# Designing a minibinder against a Hyphomicrobiales lipoprotein

Target lipoprotein (possibly a single domain): MKQIALCTALLLQGTAAYAAGADAPSAFAQPSEHYLLQFAKPGEKVFVYERYDAKGALFKRDAAALSSPVRVLSATERVINGVAYRLRGLAACPKPKITYKAQEWDCTKAAQDYEEGIYNDRASVVLCKTLVLQSREGEPDAVSCFSLVGAGNTNDPYNVAYDDDEMVFFDMAAIGRNKDGKSLRPDLEHSADLGGQFQE

Starting binder: MSEEEELQARLQALERFYHRALRRRRSDPDFFDMSLGPLERAVNDLEKEIRGGSGSPEVREAAERLRRLLDEAA

Predicted structure:
Amino acid sequence: MKQIALCTALLLQGTAAYAAGADAPSAFAQPSEHYLLQFAKPGEKVFVYERYDAKGALFKRDAAALSSPVRVLSATERVINGVAYRLRGLAACPKPKITYKAQEWDCTKAAQDYEEGIYNDRASVVLCKTLVLQSREGEPDAVSCFSLVGAGNTNDPYNVAYDDDEMVFFDMAAIGRNKDGKSLRPDLEHSADLGGQFQE
Amino acid sequence: MSEEEELQARLQALERFYHRALRRRRSDPDFFDMSLGPLERAVNDLEKEIRGGSGSPEVREAAERLRRLLDEAA
């Protein structure tokens, strides 16, 4: 039931179930470009952090200027405005090298280069969100992150860069598994399969 | 889900993904360039399944359309 292709819903399907409209905050759905645009400030980069309670209701939202540079420590770990975060339910790349920009790269270095490019060069808004129950004292919060990219014109329309999805699509991170071997991110399995998980 | 429904869902997801990548190409050319290989492999796999006797005319047309999109992008 995780064929919710959040980033590809150009057609009719998913809106009926969400009746609340694409612009409402959601613990689970990818935000639209329109939703992220409400936080944009001309000439600035903005970081938004949303916390959701156990029922999936928005508990707290903080917005601040995005301090440069954002540091990406690995495919799953980043430091934003001095705070460490990890991408929810993902694991480090199991391969030491991957193909990136038509060359072999160290997997961690490729993830750093790609994601730092998103955060530092292309994004006008970075939004991360977490469920409060996923936080553990002494550990980085487990998040999903989305960036508004593009200039908003015909030749460069706004788009959403979805960190979690792209890390598994580009083979820079693996989907974590529980002790029974079940996926910690069933919503991302399609993207992982598309990207090349089938060649193991 | 039936075999036909599975093929249609896979083709729809691939085409949506292609258009997302294309729409983002100017602001994020690395995303677009990195997407072409995986898309090519996925289309190759679907074409093999369809040659094996699977797929309605609608599925075959969708696969041909996606192949044309990829060829134009290369």

All structures and binding outcomes here are computed, not measured.

## Trial 1

What does changing binder proline 38 to valine do?

Prediction: Predicted affinity rises, making this design the reference. The starting binder has no reliable placement, whereas Val38 in helix 2 now rests against target Phe169, Leu194 and Phe198. Removing proline may steady the helix while valine suits this hydrophobic patch.

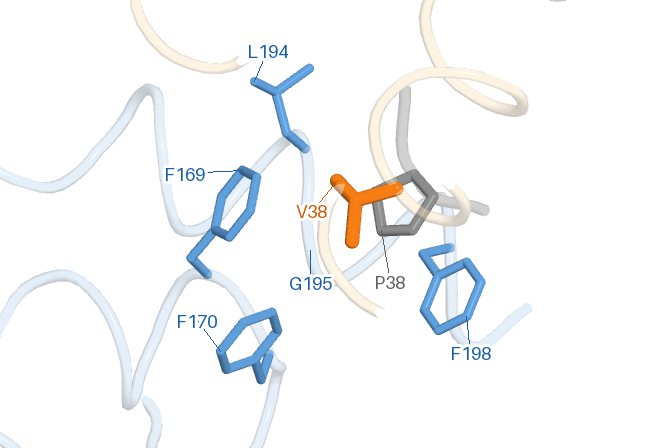
Proline 38 (gray) to valine (orange), with target Phe169, Leu194 and Phe198 (blue). Dashes in these pictures mark polar contacts in a single prediction; the text counts only contacts that most of the models share.

## Trial 2

How does methionine 34 to tryptophan fare?

Prediction: It underperforms in silico. In helix 2, methionine lies against target Tyr100 and Phe170. Tryptophan also reaches Ile98, Ala110, Tyr114 and Met172, but contacts with target His190, Leu194 and Lys101 disappear elsewhere. Its bulk may disturb the overall fit.

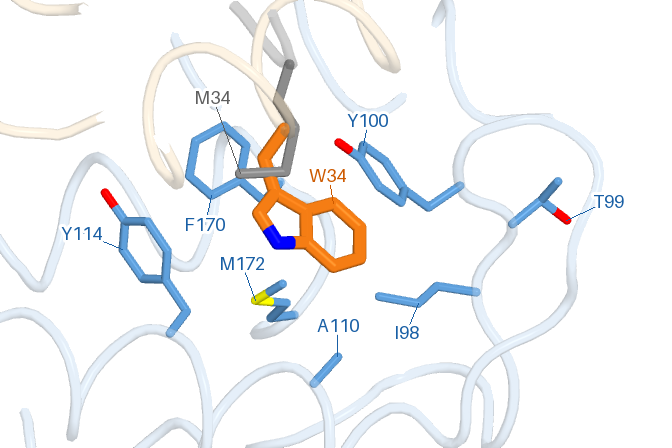
Methionine 34 to tryptophan, with target Tyr100, Tyr114 and Phe170.

## Trial 3

What about glycine 37 to serine?

Prediction: Predicted binding is essentially unchanged. This helix 2 glycine only grazes target Phe198, and serine finds no lasting partner, suggesting a peripheral position.

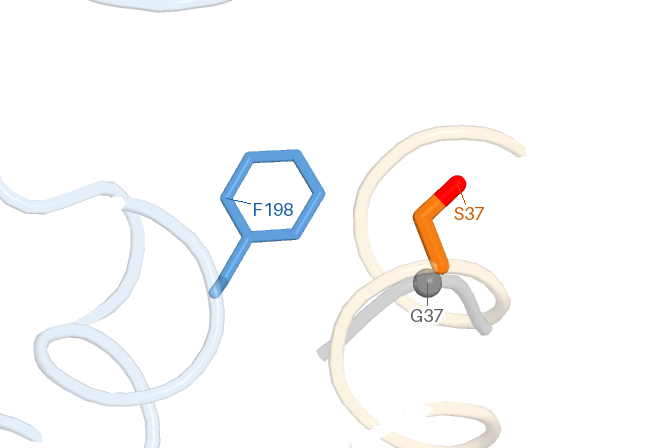
Glycine 37 to serine, with target Phe198.

## Trial 4

What follows from arginine 20 to aspartate, arginine 24 to lysine and glycine 37 to serine?

Prediction: The variant is predicted to bind worse, and its placement becomes uncertain. In the reference's helix 1, Arg20 forms a salt bridge with target Asp165, while Arg24 pairs with Glu166 and hydrogen-bonds to Tyr114. Serine alone was neutral, so charge repulsion at 20 or the lost guanidinium at 24 is the likelier cause.

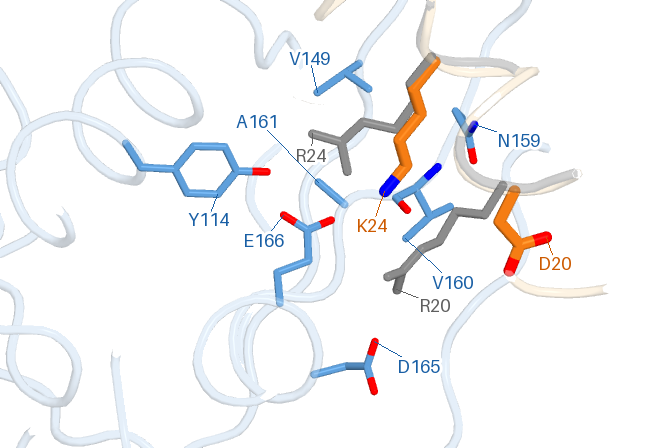
Arginine 24 to lysine and arginine 20 to aspartate, overlaid on the earlier pose near target Asp165 and Glu166.

## Trial 5

How do leucine 14 to alanine, serine 35 to threonine and glycine 37 to arginine fare?

Prediction: The design is predicted to bind far more tightly and becomes the reference. Ala14 in helix 1 retains contact with target Leu194. In helix 2, Thr35 settles against target Phe169, which serine only brushed, and Arg37 skims Ala102. Binder Met1 and Glu6 also gain target His190. Closer packing may help, but no replacement can take sole credit.

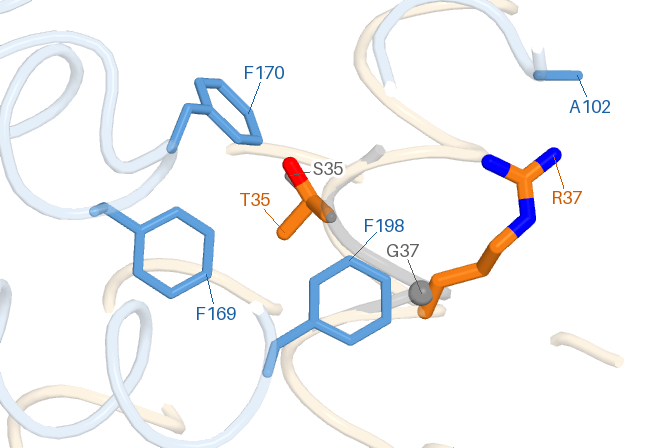
Serine 35 to threonine and glycine 37 to arginine, with target Ala102 and Phe169.

## Trial 6

What happens with glutamate 6 to leucine, arginine 23 to serine and leucine 39 to asparagine?

Prediction: Predicted affinity falls sharply. In helix 1, Leu6 loses the hydrogen bond to target His190, and Ser23 trades links to target Glu33, Pro157 and the Tyr158 backbone for a hydrogen bond to Asn159. In helix 2, polar Asn39 hardly reaches target Phe169, which leucine covered. Any of these losses could contribute.

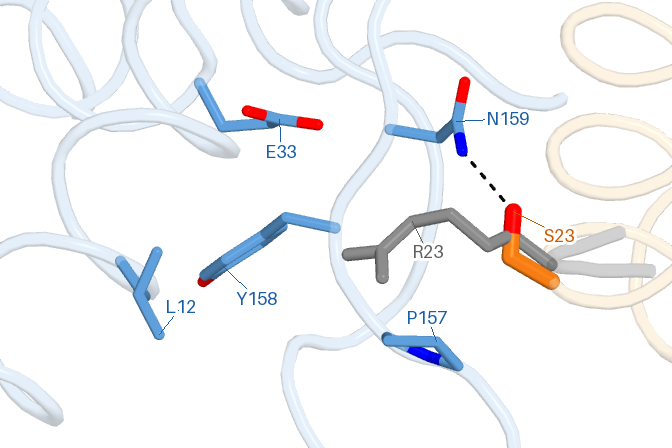
Arginine 23 to serine, with target Glu33, Pro157 and Asn159.

## Trial 7

What about arginine 20 to lysine, valine 43 to alanine and aspartate 45 to threonine?

Prediction: The set is predicted to improve binding and becomes the reference. Lys20 keeps the positive charge, switches its salt bridge from target Asp165 to Glu166, and hydrogen-bonds to the Val160 backbone. Helix 2 positions 43 and 45 have no persistent target contact before or after, though they could act indirectly.

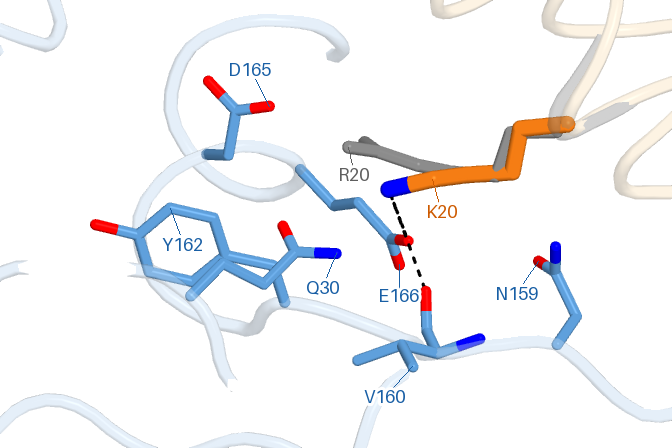
Arginine 20 to lysine, with target Val160, Asp165 and Glu166.

## Trial 8

How do lysine 20 to aspartate, arginine 24 to tyrosine and serine 27 to tyrosine fare?

Prediction: The variant is predicted to bind far worse and cannot be placed reliably. The replacements remove both positive partners of target Glu166 and the serine that hydrogen-bonds to target Asp156. An acid and two bulky rings probably suit this acidic surface poorly.

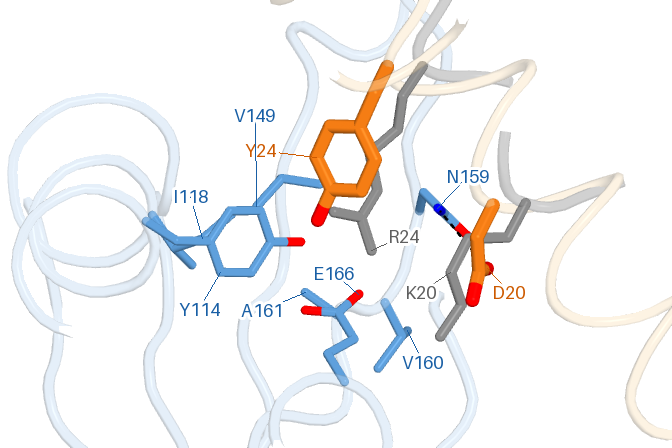
Arginine 24 to tyrosine and lysine 20 to aspartate, with target Tyr114, Val160 and Glu166.

## Trial 9

What does arginine 23 to proline do?

Prediction: It is predicted to bind more weakly. Proline still touches target Pro157 but loses the Glu33 salt bridge and Tyr158 backbone hydrogen bond. Binder Arg24 also loses hydrogen bonds, so proline may distort helix 1 as well.

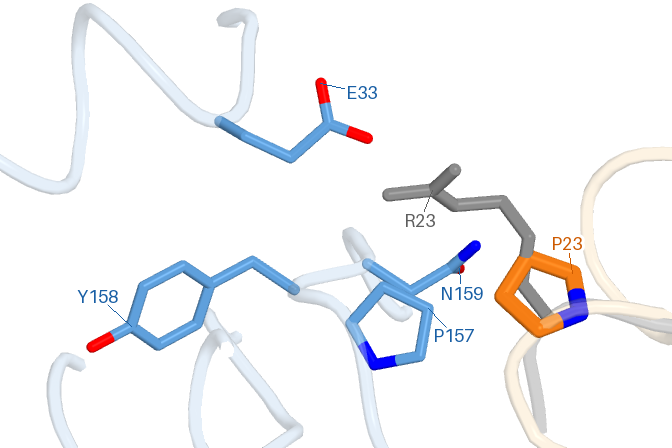
Arginine 23 to proline, with target Glu33, Pro157 and Tyr158.

## Trial 10

What follows from lysine 20 to glutamate, threonine 35 to serine and leucine 46 to phenylalanine?

Prediction: The combination underperforms in silico. Glu20 gives up target Val160 and Glu166. In helix 2, Ser35 still meets target Phe169, and Phe46 reaches Leu194, which leucine did not. Charge reversal is a plausible cause, though it is not isolated.

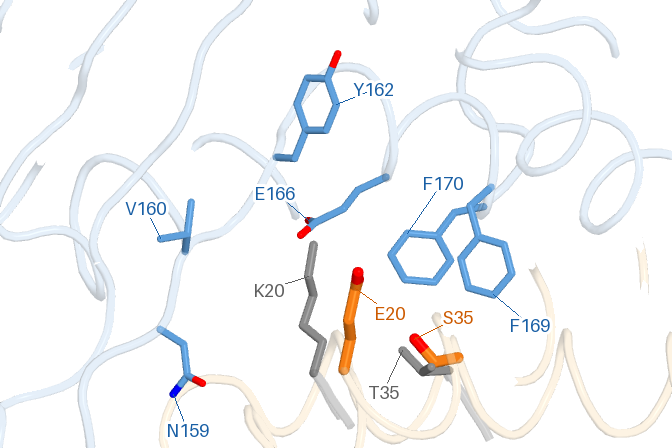
Lysine 20 to glutamate and threonine 35 to serine, with target Glu166 and Phe169.

## Trial 11

What about arginine 23 to valine, aspartate 28 to proline and threonine 35 to leucine?

Prediction: Predicted affinity falls steeply, and no dependable pose emerges. The replacements remove the salt-bridge partners of target Glu33 and Arg122, the latter from the binder's connecting loop, and enlarge the side chain facing target Phe169. Lost charge pairing or crowding could be responsible.

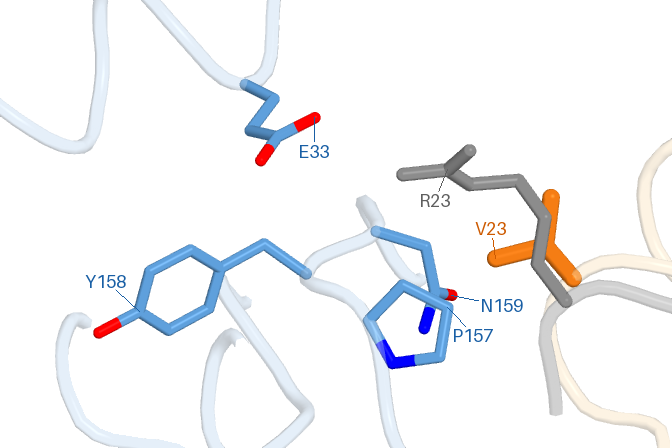
Arginine 23 to valine, with target Glu33, Pro157 and Tyr158.

## Trial 12

How do serine 27 to alanine, phenylalanine 31 to arginine and threonine 35 to serine fare?

Prediction: They are predicted to impair binding severely. Ala27 loses the hydrogen bond to target Asp156, and Ser35 only brushes Phe169. In helix 2, Phe31 lies against target Tyr114 and Phe170; arginine keeps Tyr114 and pairs with Glu166 but abandons Phe170. The new salt bridge apparently cannot offset these losses.

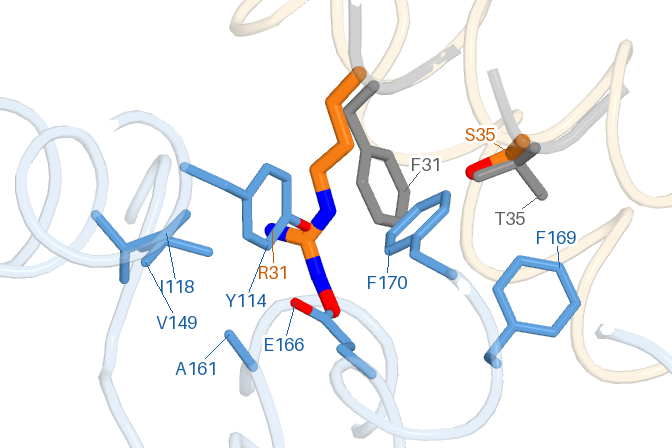
Phenylalanine 31 to arginine and threonine 35 to serine, with target Tyr114, Glu166 and Phe170.

## Trial 13

What does phenylalanine 17 to histidine do?

Prediction: Predicted affinity holds about level, so the reference stays. This helix 1 ring keeps touching target Phe169, while packing against Asp165 and Ser191 gives way to hydrogen bonds. The mixed surface seems to accept either chemistry.

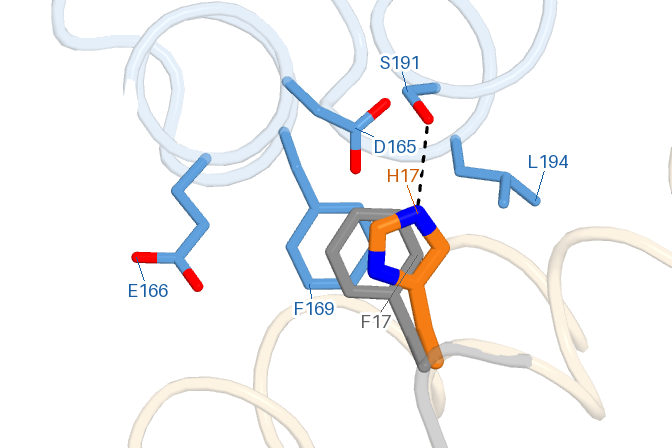
Phenylalanine 17 to histidine, with target Asp165, Phe169 and Ser191.

## Trial 14

What happens with alanine 13 to valine, aspartate 30 to tryptophan and arginine 41 to glutamine?

Prediction: The variant performs comparably in silico and is not kept. Val13 in helix 1 sits closer against target His190 and Leu194. In helix 2, Trp30 exchanges a salt bridge to target Lys101 for contact with Tyr100, Tyr114 and Phe170, and Gln41 gains target Gln197 and Phe198. Losses elsewhere may cancel these gains.

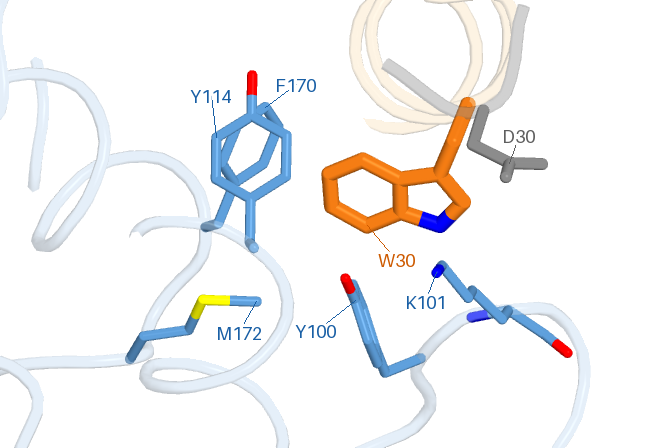
Aspartate 30 to tryptophan, with target Tyr100, Lys101 and Phe170.

## Trial 15

What about glutamate 6 to valine, phenylalanine 17 to glutamine and arginine 26 to leucine?

Prediction: The design is predicted to bind much more weakly, and its pose moves. Val6 and Leu26, both in helix 1, lose hydrogen bonds to target His190 and Asn155, respectively. Gln17 makes the same contacts as the tolerated histidine, which casts more suspicion on the other two replacements.

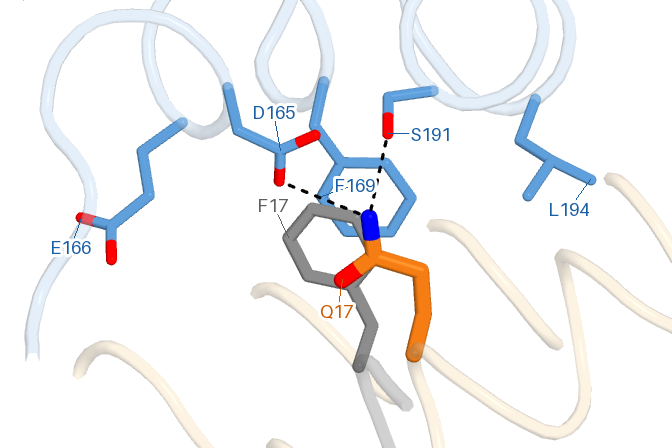
Phenylalanine 17 to glutamine, with target Asp165, Phe169 and Ser191.

## Trial 16

How does arginine 37 to serine fare?

Prediction: Predicted binding barely changes, and arginine stays. Serine loses only a glancing touch on target Ala102 at this position. Arg37 therefore probably contributed little to the gain in trial 5.

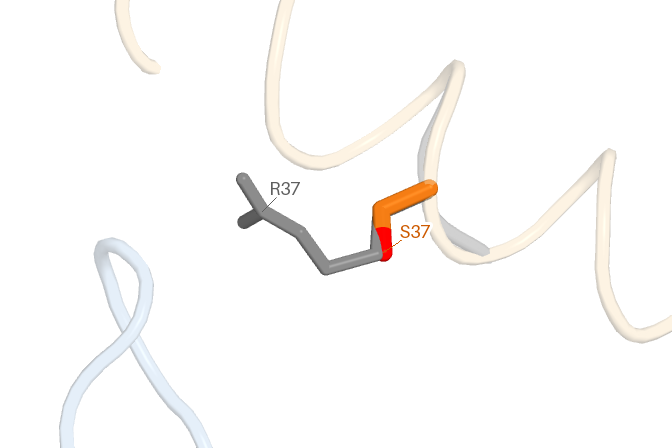
Arginine 37 to serine, with the old binder overlaid on the new pose and no target residue close enough to draw.

## Trial 17

What follows from arginine 10 to glutamate, alanine 14 to leucine and arginine 26 to isoleucine?

Prediction: Predicted affinity falls greatly as the binder shifts position. Glu10 loses target Asp193 and His190, Ile26 trades a hydrogen bond to target Asn155 for contact with Asp156, and Leu14 still meets Leu194. Repulsion from Asp193 may contribute, but the three helix 1 replacements cannot be separated.

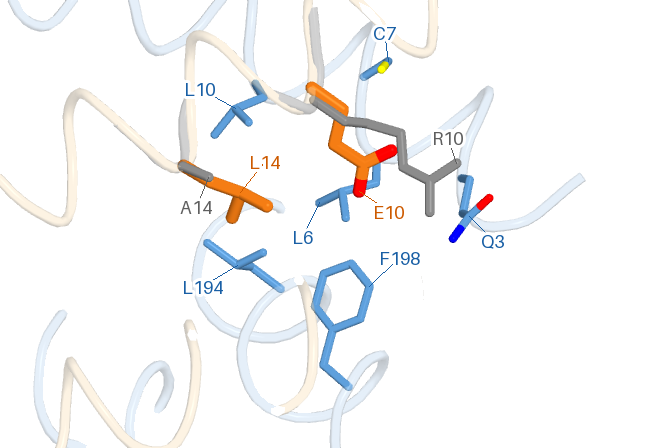
Arginine 10 to glutamate and alanine 14 to leucine, with the old binder overlaid on the new pose near target Leu10, Leu194 and Phe198.

## What this target wants from a binder

The best design comes from trial 7 and carries the replacements of trials 1, 5 and 7. It is predicted to bind far better than the start, with a confidently modelled interface.

Final binder: MSEEEELQARLQAAERFYHKALRRRRSDPDFFDMTLRVLERAANTLEKEIRGGSGSPEVREAAERLRRLLDEAA

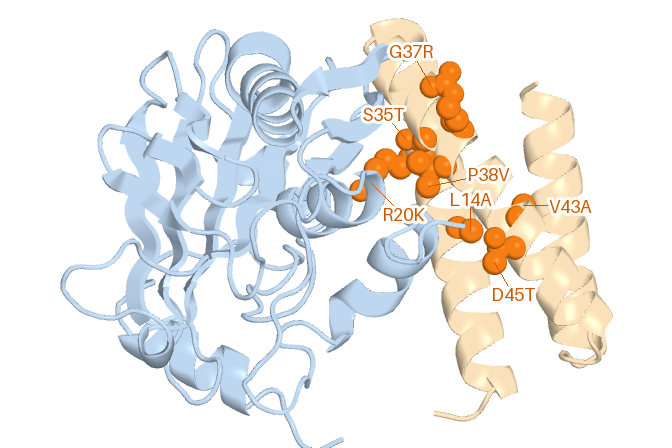
The final complex, with the target pale blue, the binder pale orange and side chains that differ from the start as orange spheres.

On binder helix 1, the predictions favor positive side chains facing target acids: Arg10 at Asp193, Arg23 at Glu33, and Lys20 and Arg24 at Glu166. Binder Glu6, Arg26 and Ser27 add hydrogen bonds, while Asp28 pairs with target Arg122. Position 17 accepts phenylalanine or histidine, and the best design has a small alanine at 14.

On helix 2, they favor nonpolar contact with the target's aromatics: Phe31 and Met34 against Phe170, and Thr35, Val38 and Leu39 against Phe169. Position 37 is permissive.

The predictions argue against proline at 23 or 38 and tryptophan at 34. They also disfavor acids at 10 or 20, nonpolar residues at 6 or 26, and arginine at 31, although those were tested only in combinations.